# A nanobody against a YCII-related protein from Devosia

The surface this nanobody covered, on a YCII-related domain-containing protein from Devosia sp., combined a helical face with the exposed edge of a β-strand. The helical face mixed acidic and hydrophobic side chains, while the strand offered backbone groups for hydrogen bonding. All structures and outcomes described here were predicted by a model, and none was measured.

Target sequence: MRWIAIFTNKVNTQKLREAHLQAHLEYFSAQTKITLAGSTTPHGSSASNGGVWVIKDASYEEALKICEDDPFFIAGLRQRIDLFEYKVAPKFENAV

Starting nanobody: QVQLVESGGGLVQAGGSLRLSCAASGYTSSIHRVGWFRQAPGKEREGVAAMRLIDGSTLYADSVKGRFTISRDKGKNTVYLQMDSLKPEDTATYYCAAYLFIGGTIYGPHWGQGTQVTVSS

Predicted starting complex, target first:
């Protein structure tokens, strides 16, 4: 089963993000089931407001645990996580 | 909306112990994860301990492992932080946090007002 996780950060958390960024990068790089990972930044801003992961070959509970074990989540950076089943059009099946 | 009330903070000598309590009300059946955070003056708020309510699994910051224990009272919607072998570096405002799980979305952290812990040398 494939999942999309959409992360929304709490406002005014750039210093908190910087403090945990190295641990966050190490964490998701070690997760073999994360097939896409990136941060988001609002147009006109220099600060990240969240990110997106695609998680492949996982149950819902596995995908949820992957999101909750993230150092950014543990540090309280994420205000919201949307974790939805993600259906990919056949042309893009191997891209994510 | 979930409401969280912390208690049990105070002044304690280094090496001493405190037990913090967090009473939850509202949306308590949706609470998926609870935790304790702390914030010292001039520093960012940091996670200290957390518990997933579905399976009871726990997580601790390295700086408190072996000294702090998170637990819960299932019947009272209350979460505890037992803090032993306290150090001056543990001085901070301690916040209870709850994460709600509704319709495939995790919301939070929702914060309490905080309780002060001061550890004197």
């Amino acid at each position: 089963m494939r999942w999309i996780a959409i992360f929304t950060n709490k406002v005014n958390t750039q210093k908190l993000r910087e403090a945990h960024l190295q641990a966050h990068l190490e964490y998701f790089s070690a997760q073999t089931k994360i097939t896409l990972a990136g941060s988001t930044t609002p147009h006109g801003s220099s600060a990240s407001n969240g990110g997106v992961w695609v998680i492949k070959d996982a149950s819902y509970e596995e995908a949820l645990k992957i999101c909750e074990d993230d150092p950014f989540f543990i540090a309280g950076l994420r205000q919201r996580i949307d974790l939805f089943e993600y259906k990919v059009a056949p042309k893009f099946e191997n891209a994510v | 909306q979930v409401q969280l009330v912390e208690s049990g903070g105070g002044l304690v000598q280094a090496g001493g112990s405190l037990r913090l309590s967090c009473a939850a009300s509202g949306y308590t059946s949706s609470i998926h994860r609870v935790g304790w955070f702390r914030q010292a003056p001039g520093k960012e708020r940091e996670g200290v301990a957390a518990m997933r309510l579905i399976d009871g699994s726990t997580l601790y910051a390295d700086s408190v492992k072996g000294r702090f224990t998170i637990s819960r009272d299932k019947g009272k919607n209350t979460v505890y932080l037992q803090m032993d072998s306290l150090k001056p570096e543990d001085t901070a405002t301690y916040y209870c946090a709850a994460y709600l799980f509704i319709g495939g979305t995790i919301y939070g952290p929702h914060w309490g007002q905080g309780t002060q812990v001061t550890v004197s040398s």

Residues are numbered sequentially along each chain, without an antibody numbering scheme.

At the start, Gly104, Ile106 and Gly108 of the binder's CDR3 loop paired backbone to backbone with target Leu83, Ile81 and Gln79. Binder His32 in CDR1 and Arg52 in CDR2 engaged target Glu68, while framework residues Phe37 and Glu44 also touched the target. Each mutant carried changes to the baseline, meaning the best nanobody up to that point.

## Tyr99→Gln

Predicted binding after Tyr99→Gln was worse than that of the baseline. This CDR3 tyrosine had rested against target Phe73, and the mutant could not be placed reliably on the target. The aromatic contact may have helped seat the loop in this setting.

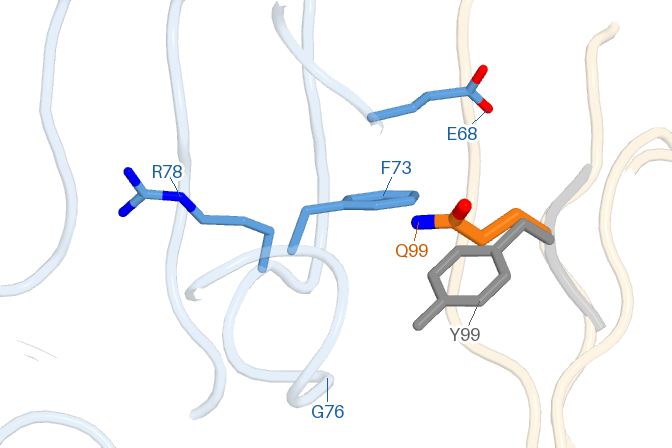
Tyr99→Gln laid onto the earlier design's pose near target Glu68, Phe73, Gly76 and Arg78, with the old side chain gray, the new one orange and target residues blue. Throughout, dashed lines are the polar contacts of just the one model drawn; the text counts only contacts that most of the models share.

## Tyr107→Asn

According to the model, Tyr107→Asn likely diminished binding. The CDR3 tyrosine had lain against target Arg80, and no dependable complex emerged with asparagine. An aromatic ring offers arginine a broad surface, which a short amide probably could not replace.

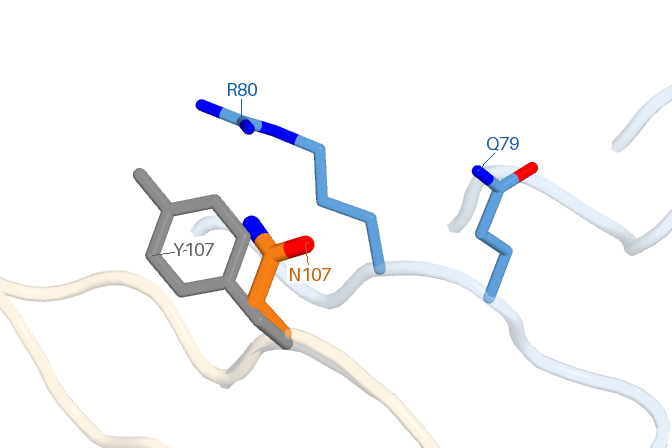
Tyr107→Asn beside target Gln79 and Arg80.

## Phe101→Leu

With Phe101→Leu, computed binding improved. The CDR3 phenylalanine had pressed against target Tyr60, whereas leucine only grazed Tyr60 and Leu64. Binder Pro109 also loosened its contact with target Lys10. These lighter contacts did not explain the gain. Leu101 was carried forward.

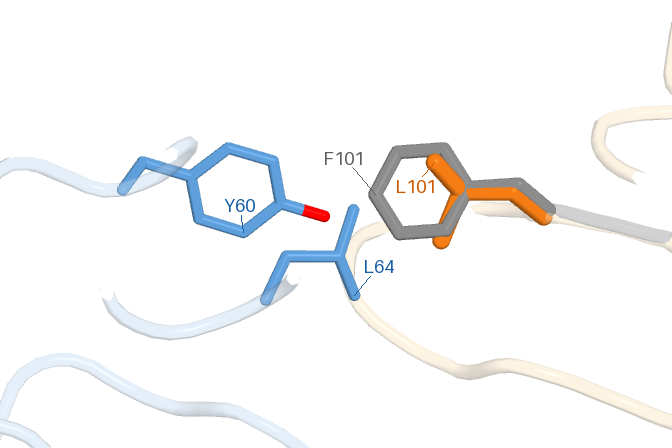
Phe101→Leu beside target Tyr60 and Leu64.

## Thr105→Glu

The Thr105→Glu mutant looked, in the model, like a far worse binder than the baseline. In CDR3, threonine had touched target Arg80 and hydrogen-bonded to Asp82. The mutant had no trustworthy placement, plausibly because glutamate brought a negative charge next to that aspartate.

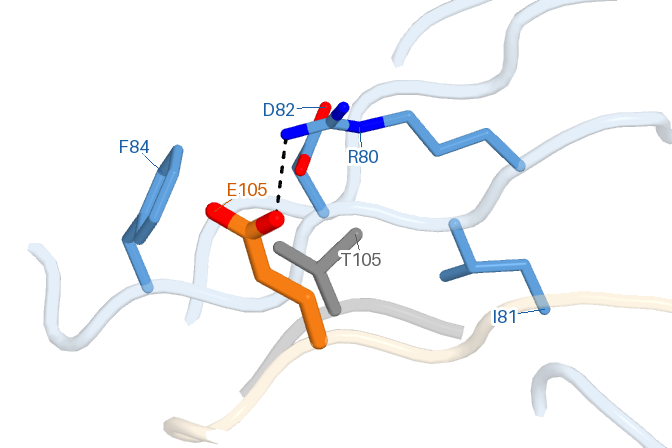
Thr105→Glu with target Arg80, Ile81, Asp82 and Phe84.

## Ile106→Leu

The predicted effect of Ile106→Leu on binding was positive. Leucine kept the backbone pairing with target Ile81 and the packing against Glu68, Phe73 and Ile81. It gave up target Leu64, which binder His32 now touched. Moving the side chain's branch point may have eased the fit between helix and strand. Leu106 joined Leu101 in the baseline.

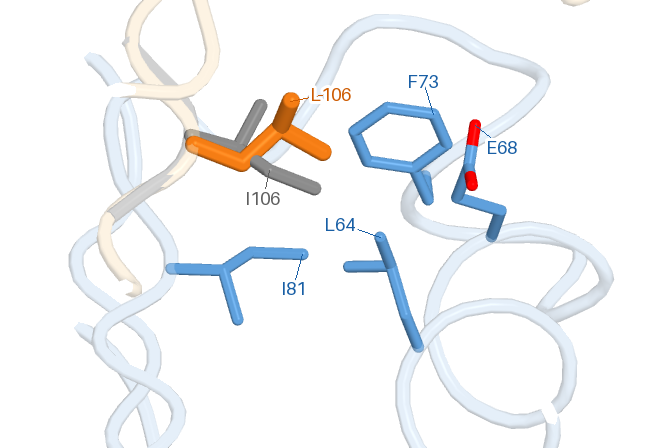
Ile106→Leu among target Leu64, Glu68, Phe73 and Ile81.

## Pro109→Trp

For Pro109→Trp, the computed verdict was a loss. The CDR3 proline had brushed target Lys10, Gly76 and Arg78, and tryptophan made similarly faint contact with Lys10, Phe73 and Gly76. Binder Leu106 shifted its packing from target Glu68 to Leu64. Here the larger ring apparently found no firm partner.

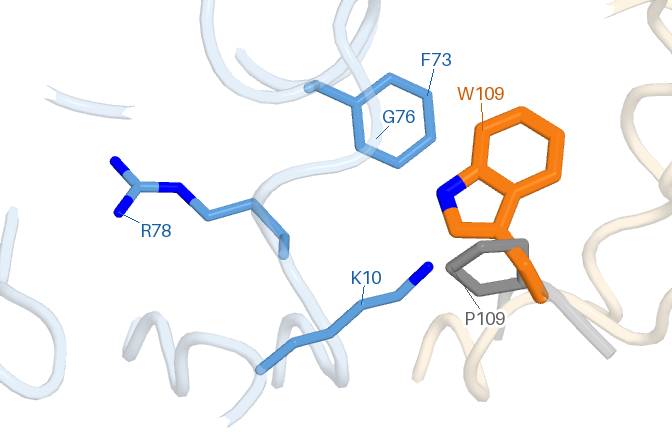
Pro109→Trp near target Lys10, Phe73, Gly76 and Arg78.

## His32→Tyr and Arg33→Tyr

Modelled binding after His32→Tyr and Arg33→Tyr was far worse than that of the baseline. In CDR1, histidine had touched target Leu64 and hydrogen-bonded to Glu68, while arginine formed a salt bridge with Glu68 and leaned on Phe73. The mutant could not be positioned with confidence. Loss of the glutamate's partners was a plausible cause, though neither change was isolated.

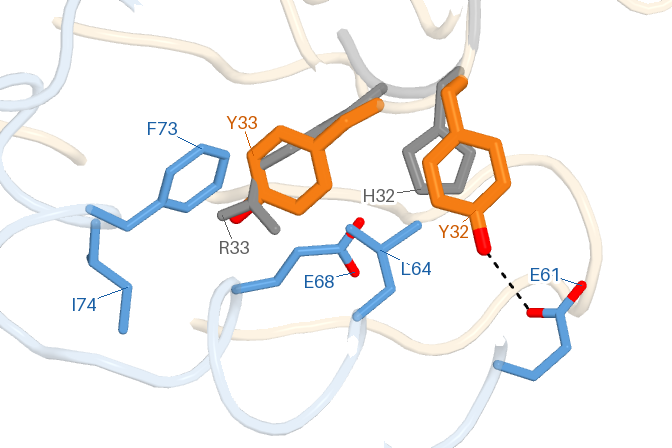
His32→Tyr and Arg33→Tyr with target Leu64, Glu68 and Phe73.

## Tyr99→Asp

The model indicated that Tyr99→Asp likely weakened binding. Aspartate still touched target Phe73, and binder Arg33 left that ring for further contacts with target Glu68 and a salt bridge to Asp69. Binder Phe37 and Leu59, however, lost their packing against target Gly76 and Ile74, respectively. Those losses may have outweighed the polar gains.

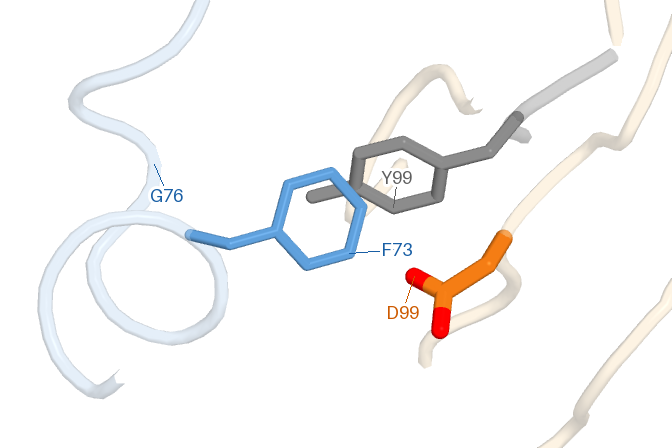
Tyr99→Asp beside target Phe73 and Gly76.

## Tyr99→Gln and Pro109→Trp

With Tyr99→Gln and Pro109→Trp together, predicted binding improved greatly. Glutamine retained the tyrosine's packing against target Phe73 and added a hydrogen bond to its backbone. Where proline had made only glancing contacts, tryptophan hydrogen-bonded to the backbone of target Ile74.

CDR1 adjusted too. Binder Arg33 left target Phe73, gaining a hydrogen bond to the Glu68 backbone and a salt bridge with Asp69. Binder His32 moved its packing from target Leu64 to Glu68, and framework Phe37 lost target Gly76.

Each change had been unfavorable alone, although Gln99 had been tried on an earlier baseline. The pair therefore seemed to cooperate, perhaps by settling the loop where both side chains could reach the target's backbone. Both were carried forward.

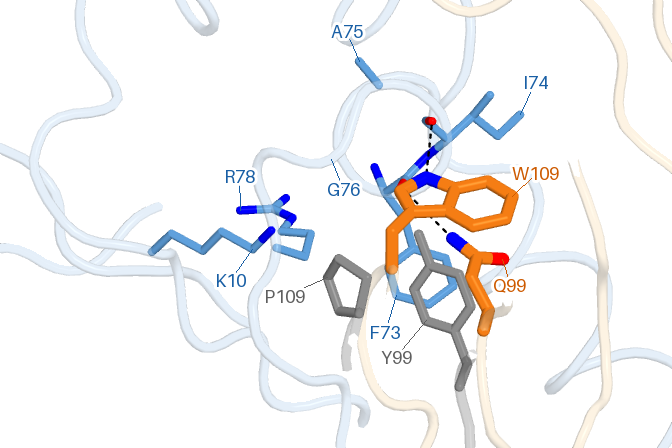
Tyr99→Gln and Pro109→Trp with target Phe73, Ile74, Ala75 and Gly76.

## Arg52→Tyr and Tyr107→Phe

The mutant with Arg52→Tyr and Tyr107→Phe was predicted to be a much poorer binder than the baseline. Tyr52 still touched target Glu68 and gained a hydrogen bond to Asp69, but the salt bridges to Glu68 from binder Arg52 and Arg33 disappeared. Phe107 preserved the contact with target Arg80. This pointed toward the lost charge, without proving it responsible.

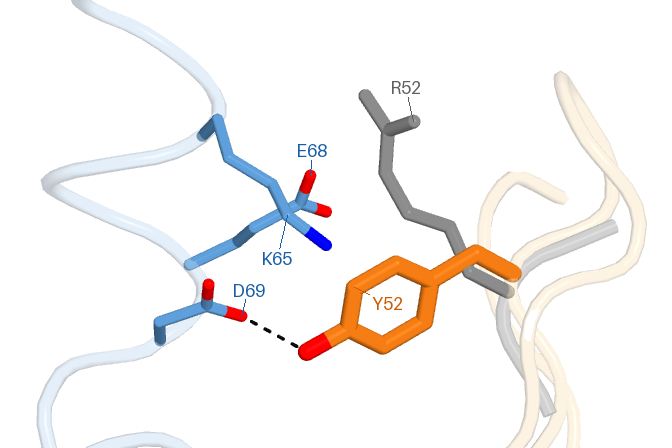
Arg52→Tyr near target Lys65, Glu68 and Asp69.

## Leu59→Phe and Thr105→Leu

The computed effect of Leu59→Phe with Thr105→Leu was strongly negative. In CDR2, Leu59 had rested on target Ile74, whereas phenylalanine found no lasting contact. Leu105 lay against target Asp82 and Phe84, giving up threonine's hydrogen bond to Asp82 and its contact with Arg80. Binder Leu106 also lost packing against target Leu64. Either change could have caused the decline.

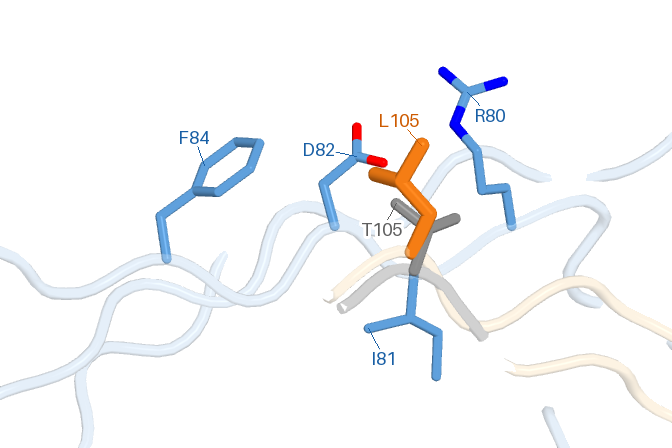
Thr105→Leu with target Arg80, Ile81, Asp82 and Phe84.

## Arg52→Phe and Leu101→Ile

For Arg52→Phe with Leu101→Ile, the model's verdict was a large loss. Arginine had formed a salt bridge with target Glu68, despite lying near the positive Lys65, and leucine had by now settled against target Leu64. No reliable complex was obtained, so the cost of removing the charge could not be separated from that of reshaping the leucine.

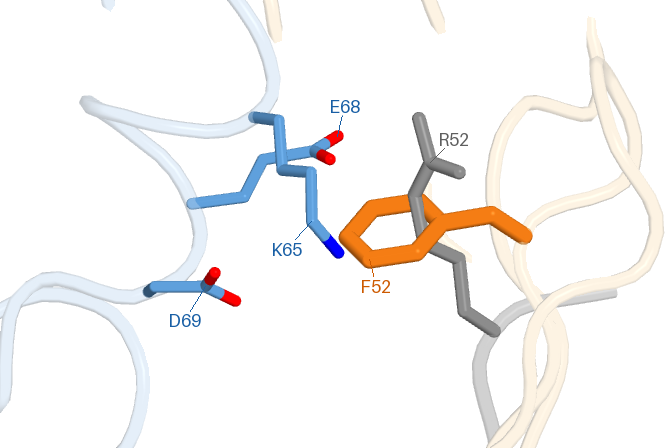
Arg52→Phe near target Lys65, Glu68 and Asp69.

## Arg52→Tyr and Tyr107→Asp

Binding after Arg52→Tyr and Tyr107→Asp was expected to be far worse than that of the baseline. The original side chains had engaged target Glu68 and Arg80, respectively, and the mutant's placement was uncertain. Aspartate could in principle pair with Arg80, but nothing suggested that it did.

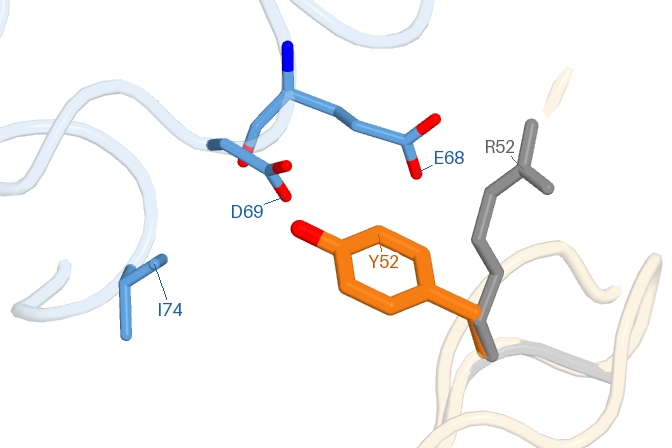
Arg52→Tyr laid onto the earlier design's pose near target Glu68, Asp69 and Ile74.

## Arg33→Lys and Gln99→Arg

By the model's account, Arg33→Lys with Gln99→Arg likely reduced binding sharply. Binder Arg33 had bridged target Glu68 and Asp69, and binder Gln99 had bonded to the backbone of target Phe73. The mutant yielded no convincing arrangement, perhaps because both polar attachments were disturbed at once.

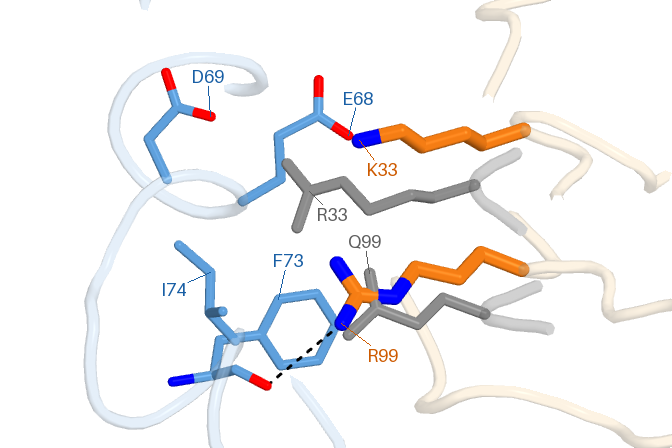
Arg33→Lys and Gln99→Arg with target Glu68, Asp69, Phe73 and Ile74.

## Arg33→Lys

With Arg33→Lys alone, predicted binding was impaired. Lysine kept the salt bridge to target Glu68, but lacked arginine's packing and backbone hydrogen bond there, as well as its bridge to Asp69. Binder Gln99 lost its hydrogen bond to target Phe73, although binder Arg52 traded proximity to target Lys65 for a salt bridge with Glu61. Charge alone seemed insufficient, probably because arginine's forked guanidinium can engage more partners.

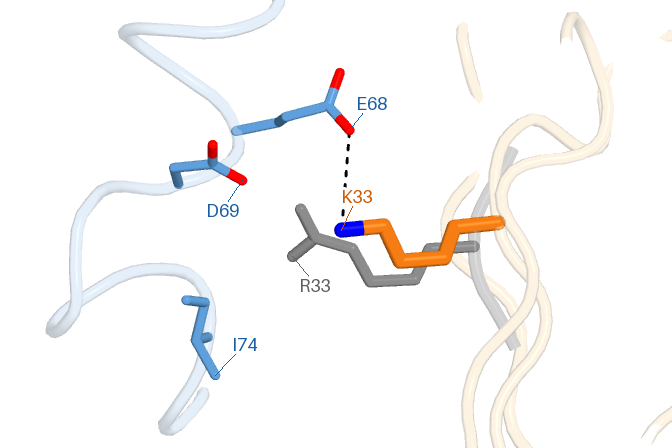
Arg33→Lys beside target Glu68, Asp69 and Ile74.

## Gln99→Val and Gly108→Leu

The mutant with Gln99→Val and Gly108→Leu looked far weaker than the baseline in the prediction, and had no well-defined position on the target. Valine could not reproduce glutamine's hydrogen bond to target Phe73, and leucine may have crowded the backbone pairing that glycine had made with target Gln79. Their separate contributions remained unknown.

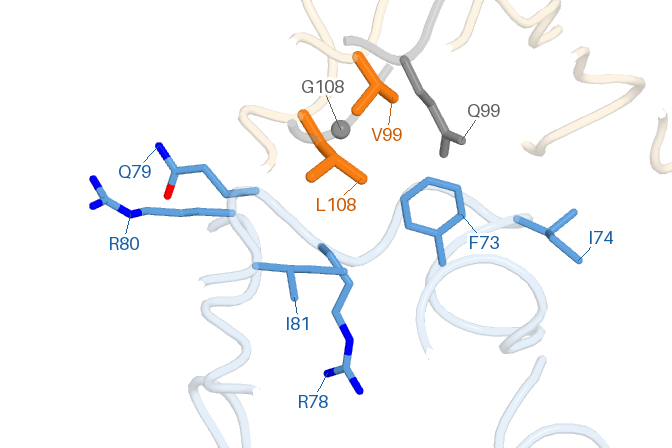
Gln99→Val and Gly108→Leu with target Phe73, Arg78, Gln79 and Arg80.

## Arg33→Leu

The modelled effect of Arg33→Leu was strongly negative, and no secure binding geometry emerged. Leucine offered neither charge nor side-chain hydrogen bonds to target Glu68 and Asp69. Set beside the milder loss with lysine, this suggested that both arginine's charge and its shape mattered.

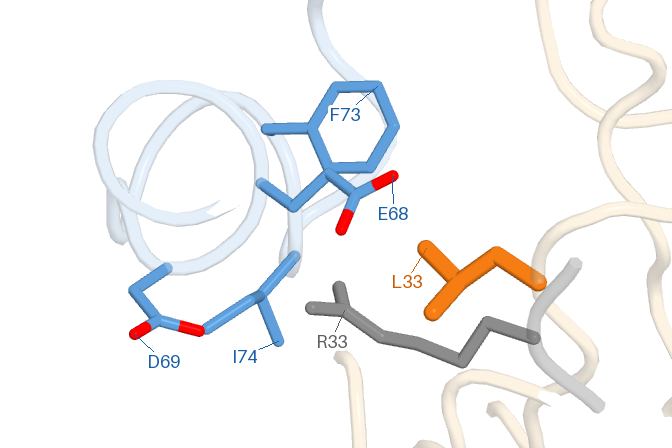
Arg33→Leu near target Glu68, Asp69, Phe73 and Ile74.

## Tyr107→Pro

For Tyr107→Pro, the predicted result was a large loss, and the mutant could not be seated reliably. Proline removed the aromatic ring that had lain against target Arg80. Its constrained backbone may also have distorted the strand pairing on either side.

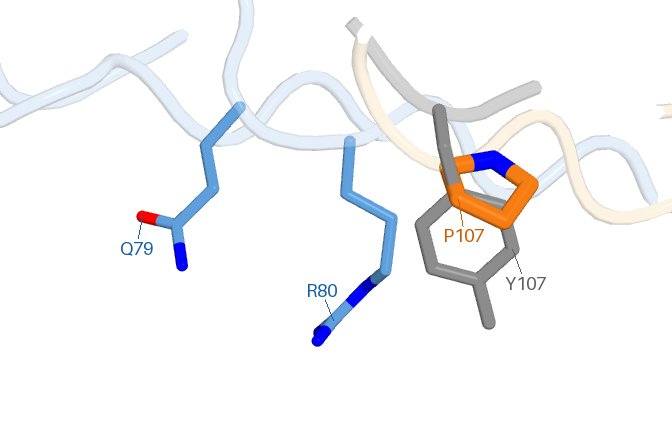
Tyr107→Pro beside target Gln79 and Arg80.

## Thr105→Ser

Computed binding after Thr105→Ser was on par with that of the baseline. Serine kept the hydrogen bond to target Asp82 but lost the packing against Arg80, suggesting that threonine's hydroxyl mattered more than its methyl group. The baseline retained Thr105.

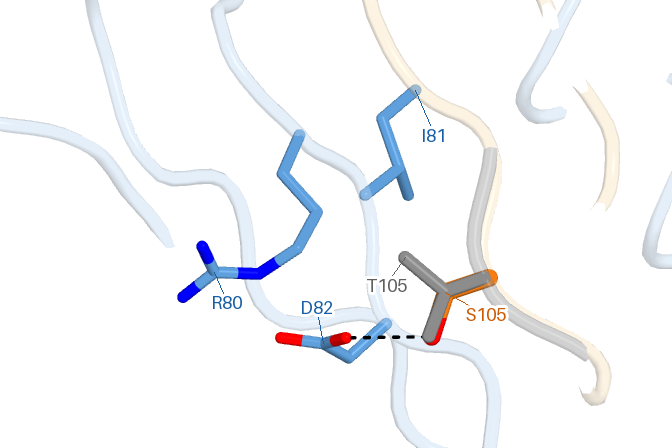
Thr105→Ser with target Arg80, Ile81 and Asp82.

## The resulting design

The best design overall carried Tyr99→Gln, Phe101→Leu, Ile106→Leu and Pro109→Trp. It was predicted to bind far better than the starting nanobody, and its interface was modelled with confidence.

Final nanobody: QVQLVESGGGLVQAGGSLRLSCAASGYTSSIHRVGWFRQAPGKEREGVAAMRLIDGSTLYADSVKGRFTISRDKGKNTVYLQMDSLKPEDTATYYCAAQLLIGGTLYGWHWGQGTQVTVSS

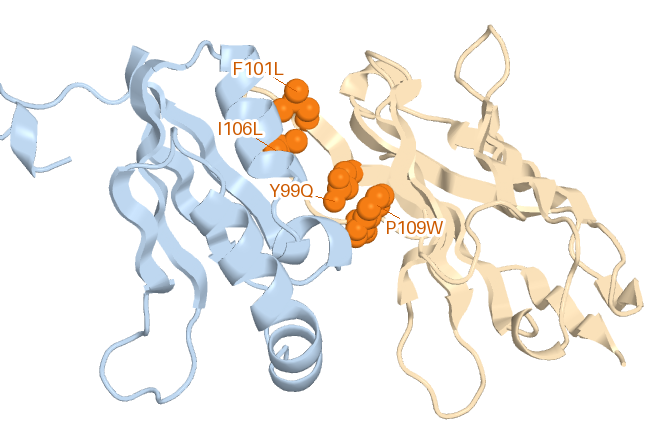
The whole final complex, with the target pale blue, the binder pale orange and the side chains that differ from the start as orange spheres.

## What this target wants from a binder

Along the target's strand, the predictions favored a CDR3 paired through the backbones of Gly104, Leu106 and Gly108. Between these, they favored a small hydroxyl side chain at binder position 105 for target Asp82, and an aromatic ring at 107 for target Arg80. Leucine was preferred over isoleucine at binder position 106, between helix and strand, and over phenylalanine at 101, beside target Leu64.

On the helical face, the predictions favored binder His32, Arg33 and Arg52 around target Glu68, with Arg33 also reaching target Asp69. Binder Gln99 and Trp109 were favored as a pair, bonding to the backbone of target Phe73 and Ile74, while binder Leu59 stayed against Ile74.

The predictions argued against lysine or leucine at binder position 33, aspartate at 99, glutamate at 105, asparagine or proline at 107, and introducing Gln99 or Trp109 alone. Replacing binder His32, Arg52, Leu59 or Gly108 also accompanied large predicted losses, but only in double mutants, so the case for keeping each was less certain.